Researcher: The target is a cupin type-2 domain-containing protein from Chloroflexota.

Target sequence: MKVFHLPESVKFDQHRPHAEPLHVDKMGRVLLFGLRPGQTVAEHSAPSSPVYIVVLSGKGIFTGGDGIEHVLGPGAMLVINPDESHAIRALEDALTFVAILHGSPWS

Starting minibinder: QSMTQKELLEKLIELLKKYGMDASAVEALKDDSSPYFIVLKAEEEKVEKSEELSEEEKNELKDIIQKSIISQI

Folding the sequences together gives this model.
């Protein structure tokens, strides 16, 4: 059993979003994201897995494959479909969220 | 336009060699990518702790490493 205290585990970078792999194995991937205000994760898609996201702090704009922008804050959860294009932008506050995916991209 | 995972790894290998760092762990990902996130996290930690790299060199390497991680999420 692994335990993470997510507020204390969050890392930020001055120049770019930071994605921290917390746990990775053949069955799943768990990453912790820290974005400073205004930072963006550019549009992309995850191969062969949904992405489960839970917002921990701050507010961000989450955009999926239909191009509709969702302003989400703490306690919001979303599911991004396999291969669905998505982008993320932090608003006025630092945005933190956890992302969970099935499997390894290489298995 | 976004770079492919293969292009990002090749760029990372190129930069590691250019800056005199051991690229063998990243090169091995081209043949067996099962430790992909473990290797990239380890490389990022080595870059952060380096006393030999300039801040500009660290930023360039961290950009490619983070893009490589995010490209698979």
């Amino acid at each position: 059993m692994k335990v993470f205290h997510l507020p204390e585990s969050v890392k930020f970078d001055q120049h770019r979003p930071h994605a921290e792999p917390l746990h990775v194995d053949k069955m799943g991937r768990v990453l912790l994201f820290g974005l400073r205000p205004g930072q963006t994760v550019a549009e992309h898609s995850a191969p062969s897995s949904p992405v489960y996201i839970v917002v921990l702090s701050g507010k961000g704009i989450f955009t999926g494959g239909d191009g509709i922008e969702h302003v989400l804050g703490p306690g919001a959860m979303l599911v991004i479909n396999p291969d669905e294009s998505h982008a993320i932008r932090a608003l006025e506050d630092a945005l933190t969220f956890v992302a969970i995916l099935h499997g390894s991209p290489w298995s | 336009q976004s770079m492919t995972q293969k292009e990002l790894l090749e760029k990372l290998i190129e930069l590691l060699k250019k800056y005199g760092m051991d690229a063998s762990a990243v090169e091995a990902l081209k043949d067996d990518s099962s430790p992909y996130f473990i290797v990239l996290k380890a490389e990022e930690e080595k870059v952060e702790k380096s006393e030999e790299l300039s801040e500009e060199e660290k930023n360039e390497l961290k950009d490619i490493i983070q893009k490589s991680i995010i490209s698979q999420i």

All structures and effects here are computed predictions of the binding interface, not measurements.

Would p.Ile73Phe be worth keeping? The binder's C-terminal Ile73 rests against target Leu31, Phe33 and Leu101.

Modeller: Yes, predicted binding improves, so it carries forward. Phe73 settles among target Phe33, Val41, His44, Val51, Ile53, His86, Ile88, Phe97 and Ala99, its backbone hydrogen-bonding to His86. The ring probably fills this largely hydrophobic pocket better.

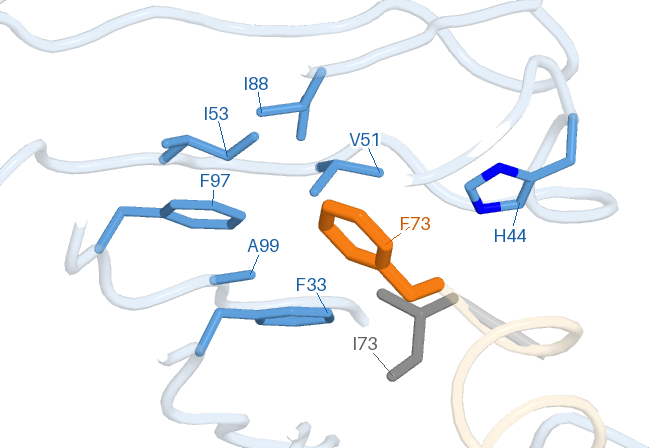
The p.Ile73Phe site with target Phe33, His44, Ile53 and Phe97, showing the old side chain in gray, the new in orange and target residues in blue. Only one of the repeated predictions is pictured each time, with dashes for its possible hydrogen bonds; the text follows the consensus of the predictions, so the two can differ.

Researcher: Does p.Ile69Trp leave affinity intact? Binder Ile69 only grazes target Ala19.

Modeller: No, predicted affinity drops sharply. Trp69 lies against target Ala19 and Pro21, but binder Phe37 loses target Arg29 and binder Ile70 stops packing on target Phe33. The bulky indole may push its neighbours out of place.

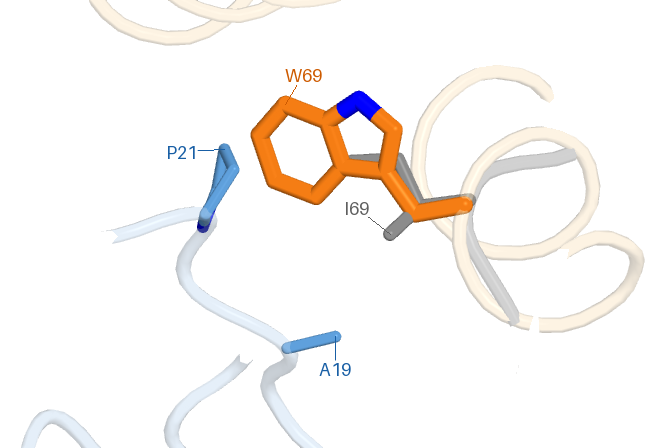
The p.Ile69Trp site with target Ala19 and Pro21.

Researcher: How do p.Gln72Val and p.Phe73Asn together compare with the best design so far? Binder Gln72 touches target Pro105 and bonds through its backbone to target Arg29, while Phe73 occupies the pocket.

Modeller: They probably underperform it by a wide margin. Val72 keeps those contacts, but Asn73 leaves the pocket and touches only target Pro47. Losing the buried ring is the likely cost, though the mutations are not separated.

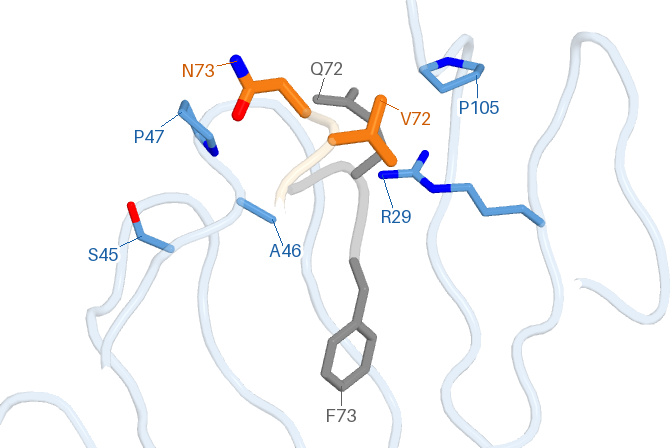
The p.Gln72Val and p.Phe73Asn sites with target Arg29, Pro47 and Pro105, the old binder overlaid on the new pose.

Researcher: Would p.Tyr36Glu bind better or worse? Binder Tyr36 leans on target Pro105.

Modeller: Worse, in the prediction. Glu36 finds no lasting partner, binder Gln5 loses target Trp106, and binder Gln72 loses target Arg29 and Pro105. A carboxylate seems a poor substitute for a ring beside the target's nonpolar Pro105 and Trp106.

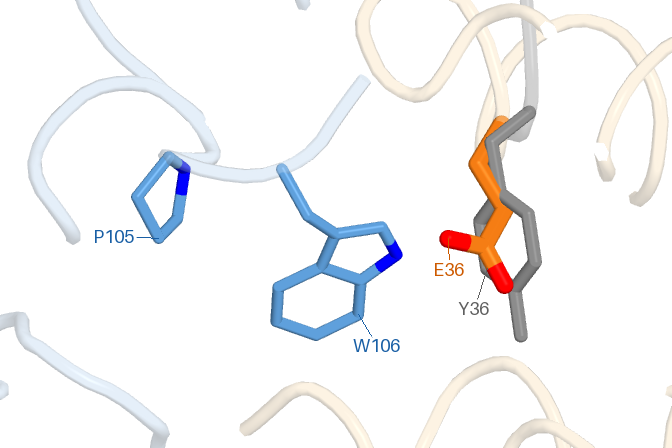
The p.Tyr36Glu site with target Pro105 and Trp106.

Researcher: What's the verdict on p.Asn59Lys with p.Phe73Ile? Binder Asn59 hydrogen-bonds to target Arg16, and Phe73 sits in the pocket.

Modeller: Very unfavourable, with much weaker predicted binding and no reliable placement of the binder. The starting design docks with Ile73, so that reversion alone may not explain it. Lys59 could add repulsion from target Arg16.

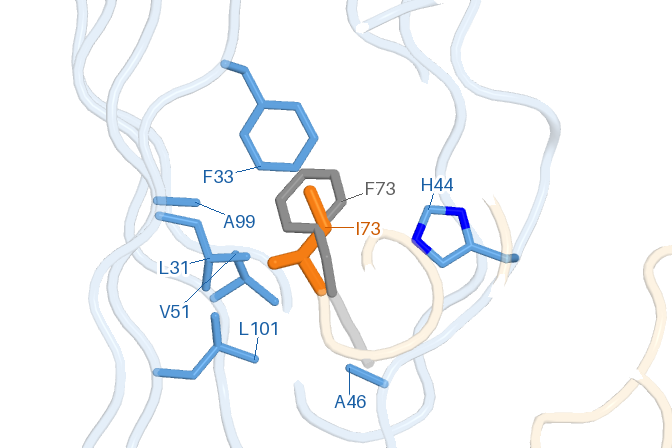
The p.Phe73Ile site with target Leu31, Phe33 and Leu101.

Researcher: Would p.Pro35Gly plus p.Phe37Leu be worth adopting? Binder Pro35 has no stable contact, while Phe37 covers target Pro21, Val24, Arg29, Leu31 and Pro105.

Modeller: Yes, computed binding improves, and both stay. Gly35 brushes target Trp106, Leu37 keeps target Val24 and Arg29, and binder Lys41 now packs on target Pro21 and hydrogen-bonds to its backbone. A looser loop or a smaller side chain may let the helix settle differently, but neither mutation can be credited alone.

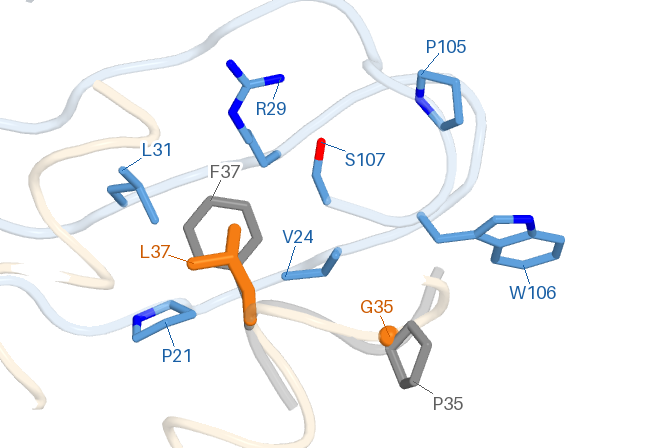
The p.Pro35Gly and p.Phe37Leu sites with target Pro21, Val24, Arg29 and Trp106.

Researcher: Is affinity preserved with p.Asn59Arg and p.Ile70Val? Binder Asn59 touches target His15 and hydrogen-bonds to Arg16. Binder Ile70 skims target Pro17, Ala19, Phe33, Val41 and His44.

Modeller: No, modelled affinity falls. Val70 keeps most of those light contacts, while Arg59 retains target His15 but loses the bonds to Arg16. That loss, with a positive charge placed near an arginine, is the likelier cause.

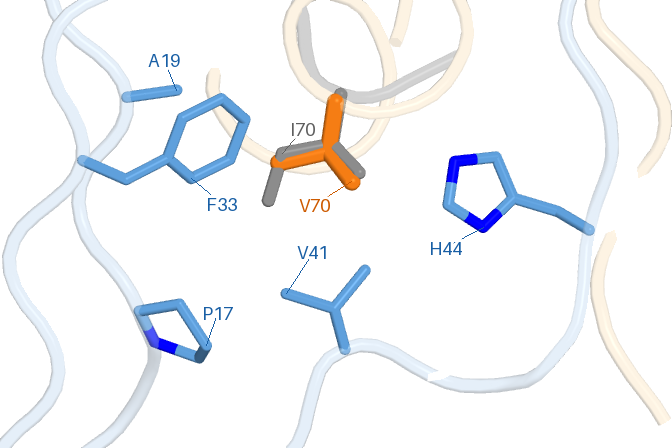
The p.Ile70Val site with target Pro17, Ala19, Phe33, Val41 and His44.

Researcher: How does p.Asp31Glu compare? Binder Asp31 has no steady partner on the target.

Modeller: It probably does far worse than the best design so far, and the model cannot settle on a binding pose. The contacts do not explain why.

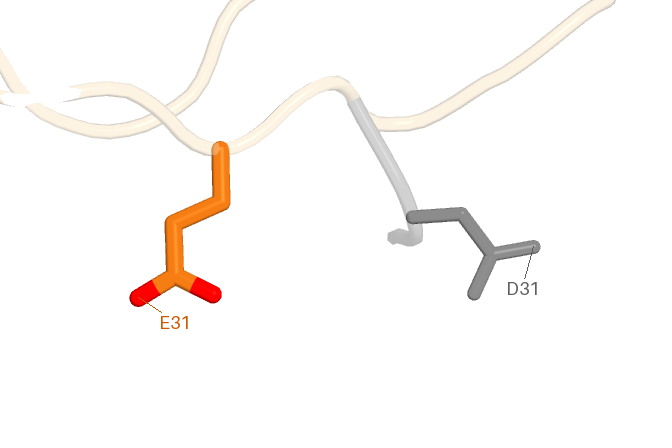
The p.Asp31Glu variant overlaid on the earlier pose, with no target residue near enough to draw.

Researcher: Is a candidate with p.Gln66Glu and p.Phe73His better or worse? Binder Gln66 lies along target Arg16, His18 and Ala19, hydrogen-bonding to Ala19's backbone. Phe73 fills the pocket.

Modeller: Predicted to be much worse, with no dependable pose. Glutamate lacks glutamine's hydrogen-bond donor, and histidine is rather polar for this pocket. Either could be responsible.

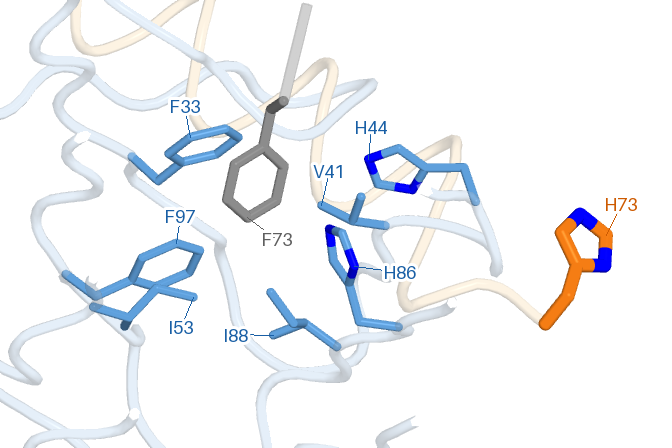
The p.Phe73His site with target Phe33, His44, His86 and Phe97, the variant overlaid on the earlier pose.

Researcher: What's the verdict on p.Ser34Tyr with p.Leu37Tyr? Binder Ser34 touches target Trp106, and Leu37 meets target Val24 and Arg29.

Modeller: Unfavourable, with weaker predicted binding. Tyr34 contacts target Lys26 instead, and Tyr37 spreads onto target Pro21, Leu31 and Pro105. However, binder Ile69 loses target Ala19 and Phe73 loses target Val41, so the added bulk may disturb the final helix.

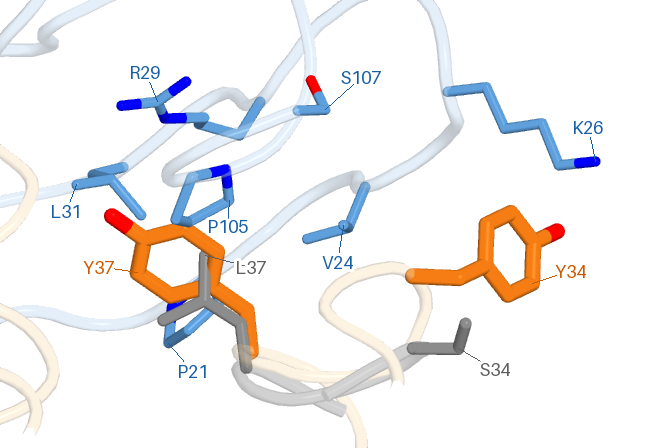
The p.Ser34Tyr and p.Leu37Tyr sites with target Pro21, Val24, Lys26 and Arg29.

Researcher: Should p.Lys62Arg and p.Asp63Glu be kept? Binder Lys62 lightly touches target Asp13 and Arg16, and Asp63 forms a salt bridge with that arginine.

Modeller: No, predicted binding declines steeply. Arg62 remains marginal, Glu63 touches target Arg16 without the salt bridge, and binder Asn59 loses its backbone bond there. The charges are unchanged, which suggests that side-chain length and shape matter.

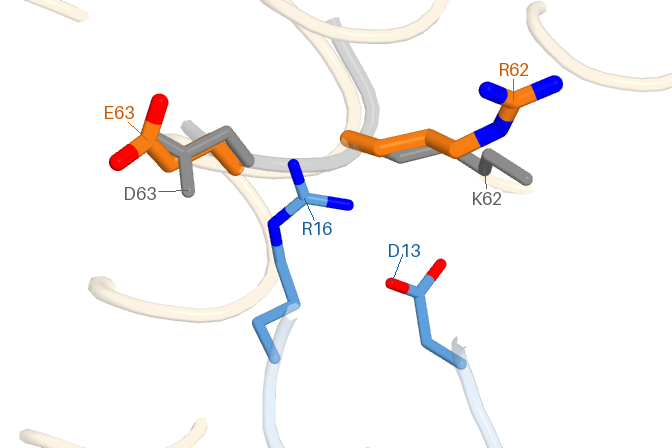
The p.Lys62Arg and p.Asp63Glu sites with target Asp13 and Arg16.

Researcher: Does affinity survive p.Ile70Asn? Binder Ile70 makes only glancing contacts, including target Phe33 and Val41.

Modeller: No, expected affinity plunges, and no convincing pose emerges. Ile70 borders the pocket, where a polar amide would probably be shielded from water without good partners.

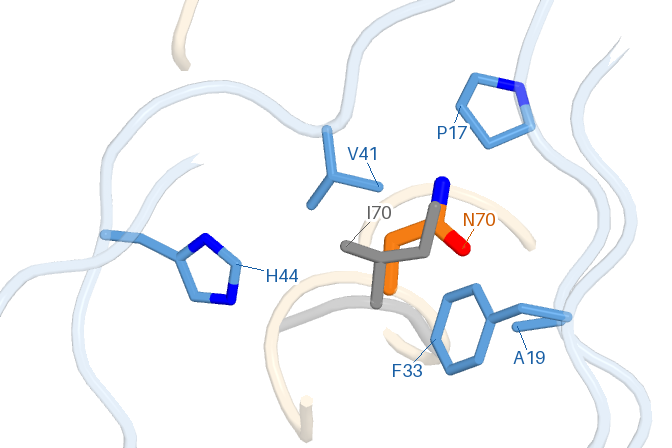
The p.Ile70Asn site with target Pro17, Ala19, Phe33, Val41 and His44.

Researcher: How does p.Ser68Ala measure up? Binder Ser68 makes no consistent target contact.

Modeller: It probably outperforms the best design so far, and replaces it. Ala68 has no steady contact either, but binder Leu9 gains target Trp106, and binder Gln72 packs against target Arg29 and Trp106. Alanine favours helices, so it may steady the one leading to Phe73.

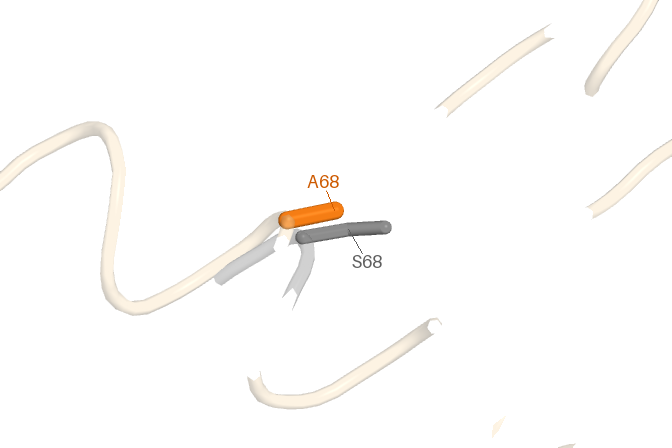
The p.Ser68Ala site, with no target residue within drawing range.

Researcher: Would p.Ile70Val alone bind better or worse? Binder Ile70 now rests on target Phe33, its backbone bonded to target His44.

Modeller: Neither; predicted binding is about the same, so Ile70 stays. Val70 only brushes target Ala19, Phe33, Val41 and His44. Nonpolar character seems to matter more than exact size, which also points to Arg59 as the trouble in the earlier pairing.

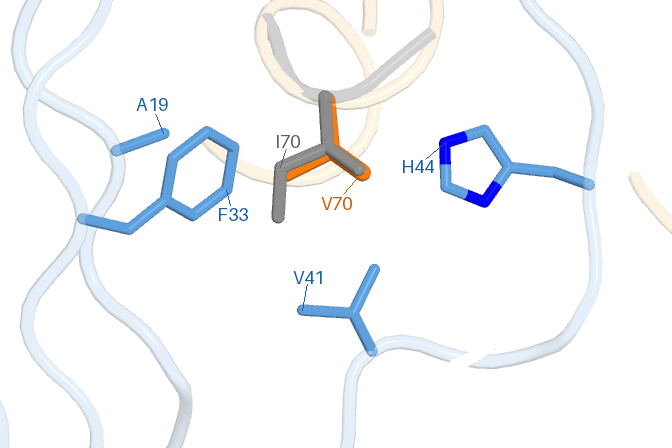
The p.Ile70Val site with target Ala19, Phe33, Val41 and His44.

Researcher: What's the verdict on p.Lys62Leu? Binder Lys62 forms a salt bridge with target Asp13 but sits near the like-charged target Arg16.

Modeller: Neutral, with predicted binding essentially unchanged, so Lys62 remains. Leu62 just grazes target Arg16. Removing an attraction and a repulsion together may cancel out.

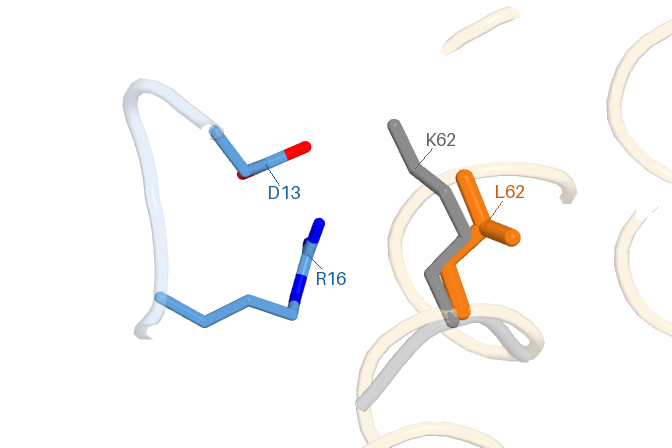
The p.Lys62Leu site with target Asp13 and Arg16.

Researcher: Are p.Lys6Arg and p.Leu9Tyr worth adopting? Binder Lys6 skims target Trp106, and Leu9 packs against it.

Modeller: Not especially; computed binding barely changes, and neither is kept. Arg6 and Tyr9 hold no steady target contact, while binder Leu37 and Phe73 pick up target Leu31. These first-helix contacts appear dispensable.

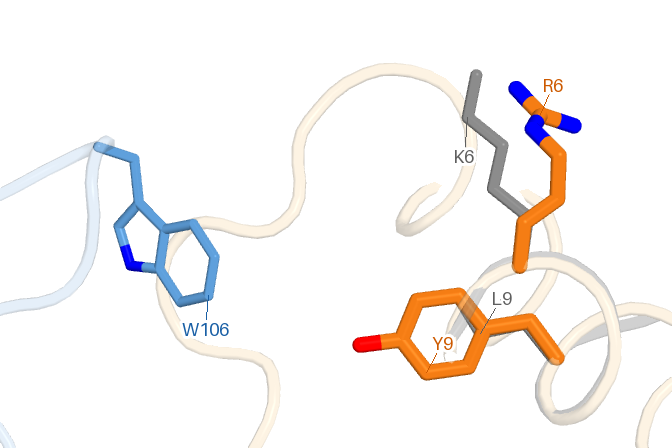
The p.Lys6Arg and p.Leu9Tyr sites with target Trp106.

Researcher: Do p.Asp63Lys and p.Gln66Lys leave affinity intact? Binder Asp63 pairs with target Arg16, and Gln66 hydrogen-bonds to target His18 and the Ala19 backbone.

Modeller: No, predicted affinity falls drastically, and the binder has no trustworthy pose. The lysines plausibly replace a salt bridge and hydrogen bonds with repulsion from target Arg16, though their separate shares are unknown.

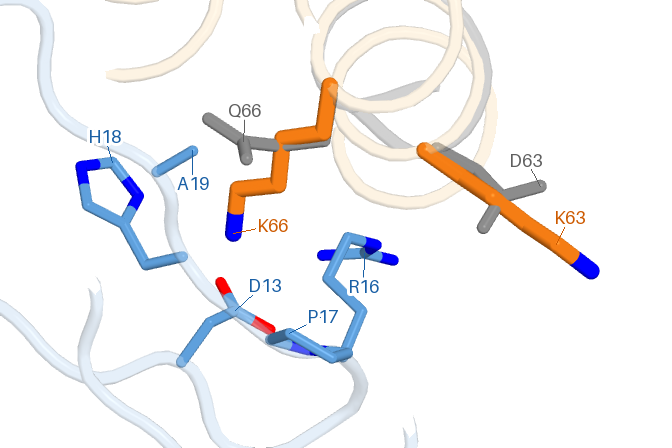
The p.Asp63Lys and p.Gln66Lys sites with target Arg16, His18 and Ala19, the variant overlaid on the earlier pose.

Researcher: Which design is best overall?

Modeller: The one carrying p.Pro35Gly, p.Phe37Leu, p.Ser68Ala and p.Ile73Phe. It is predicted to bind far better than the start, with a confidently modelled interface.

Final sequence: QSMTQKELLEKLIELLKKYGMDASAVEALKDDSSGYLIVLKAEEEKVEKSEELSEEEKNELKDIIQKAIISQF

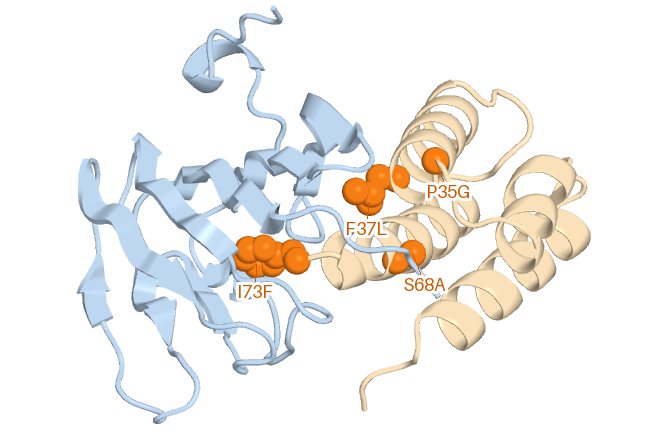
The final complex, with the target pale blue, the binder pale orange and the side chains changed from the start as orange spheres.

Researcher: What does this target want from a binder?

Modeller: The predictions favour Phe at binder position 73, buried in the pocket around target Phe33, Ile53 and Phe97, with nonpolar Ile or Val at 70 and helix-friendly Ala at 68. Along target Arg16 to Ala19, they favour binder Asn59, Asp63 and Gln66 for hydrogen bonds and a salt bridge. Binder Tyr36 suits target Pro105 and Trp106, while Leu37, paired with Gly35, suits target Val24 and Arg29, leaving binder Lys41 to engage target Glu20 and Pro21. Binder positions 6, 9 and 62 look more forgiving.

They disfavour polar residues at binder positions 70 and 73, Trp at 69, Glu at 31 or 36, paired tyrosines at 34 and 37, and lengthening 62 and 63 together. New positive charge near target Arg16 also looks costly, although that evidence, like that against polar residues at 73, comes from combined mutations.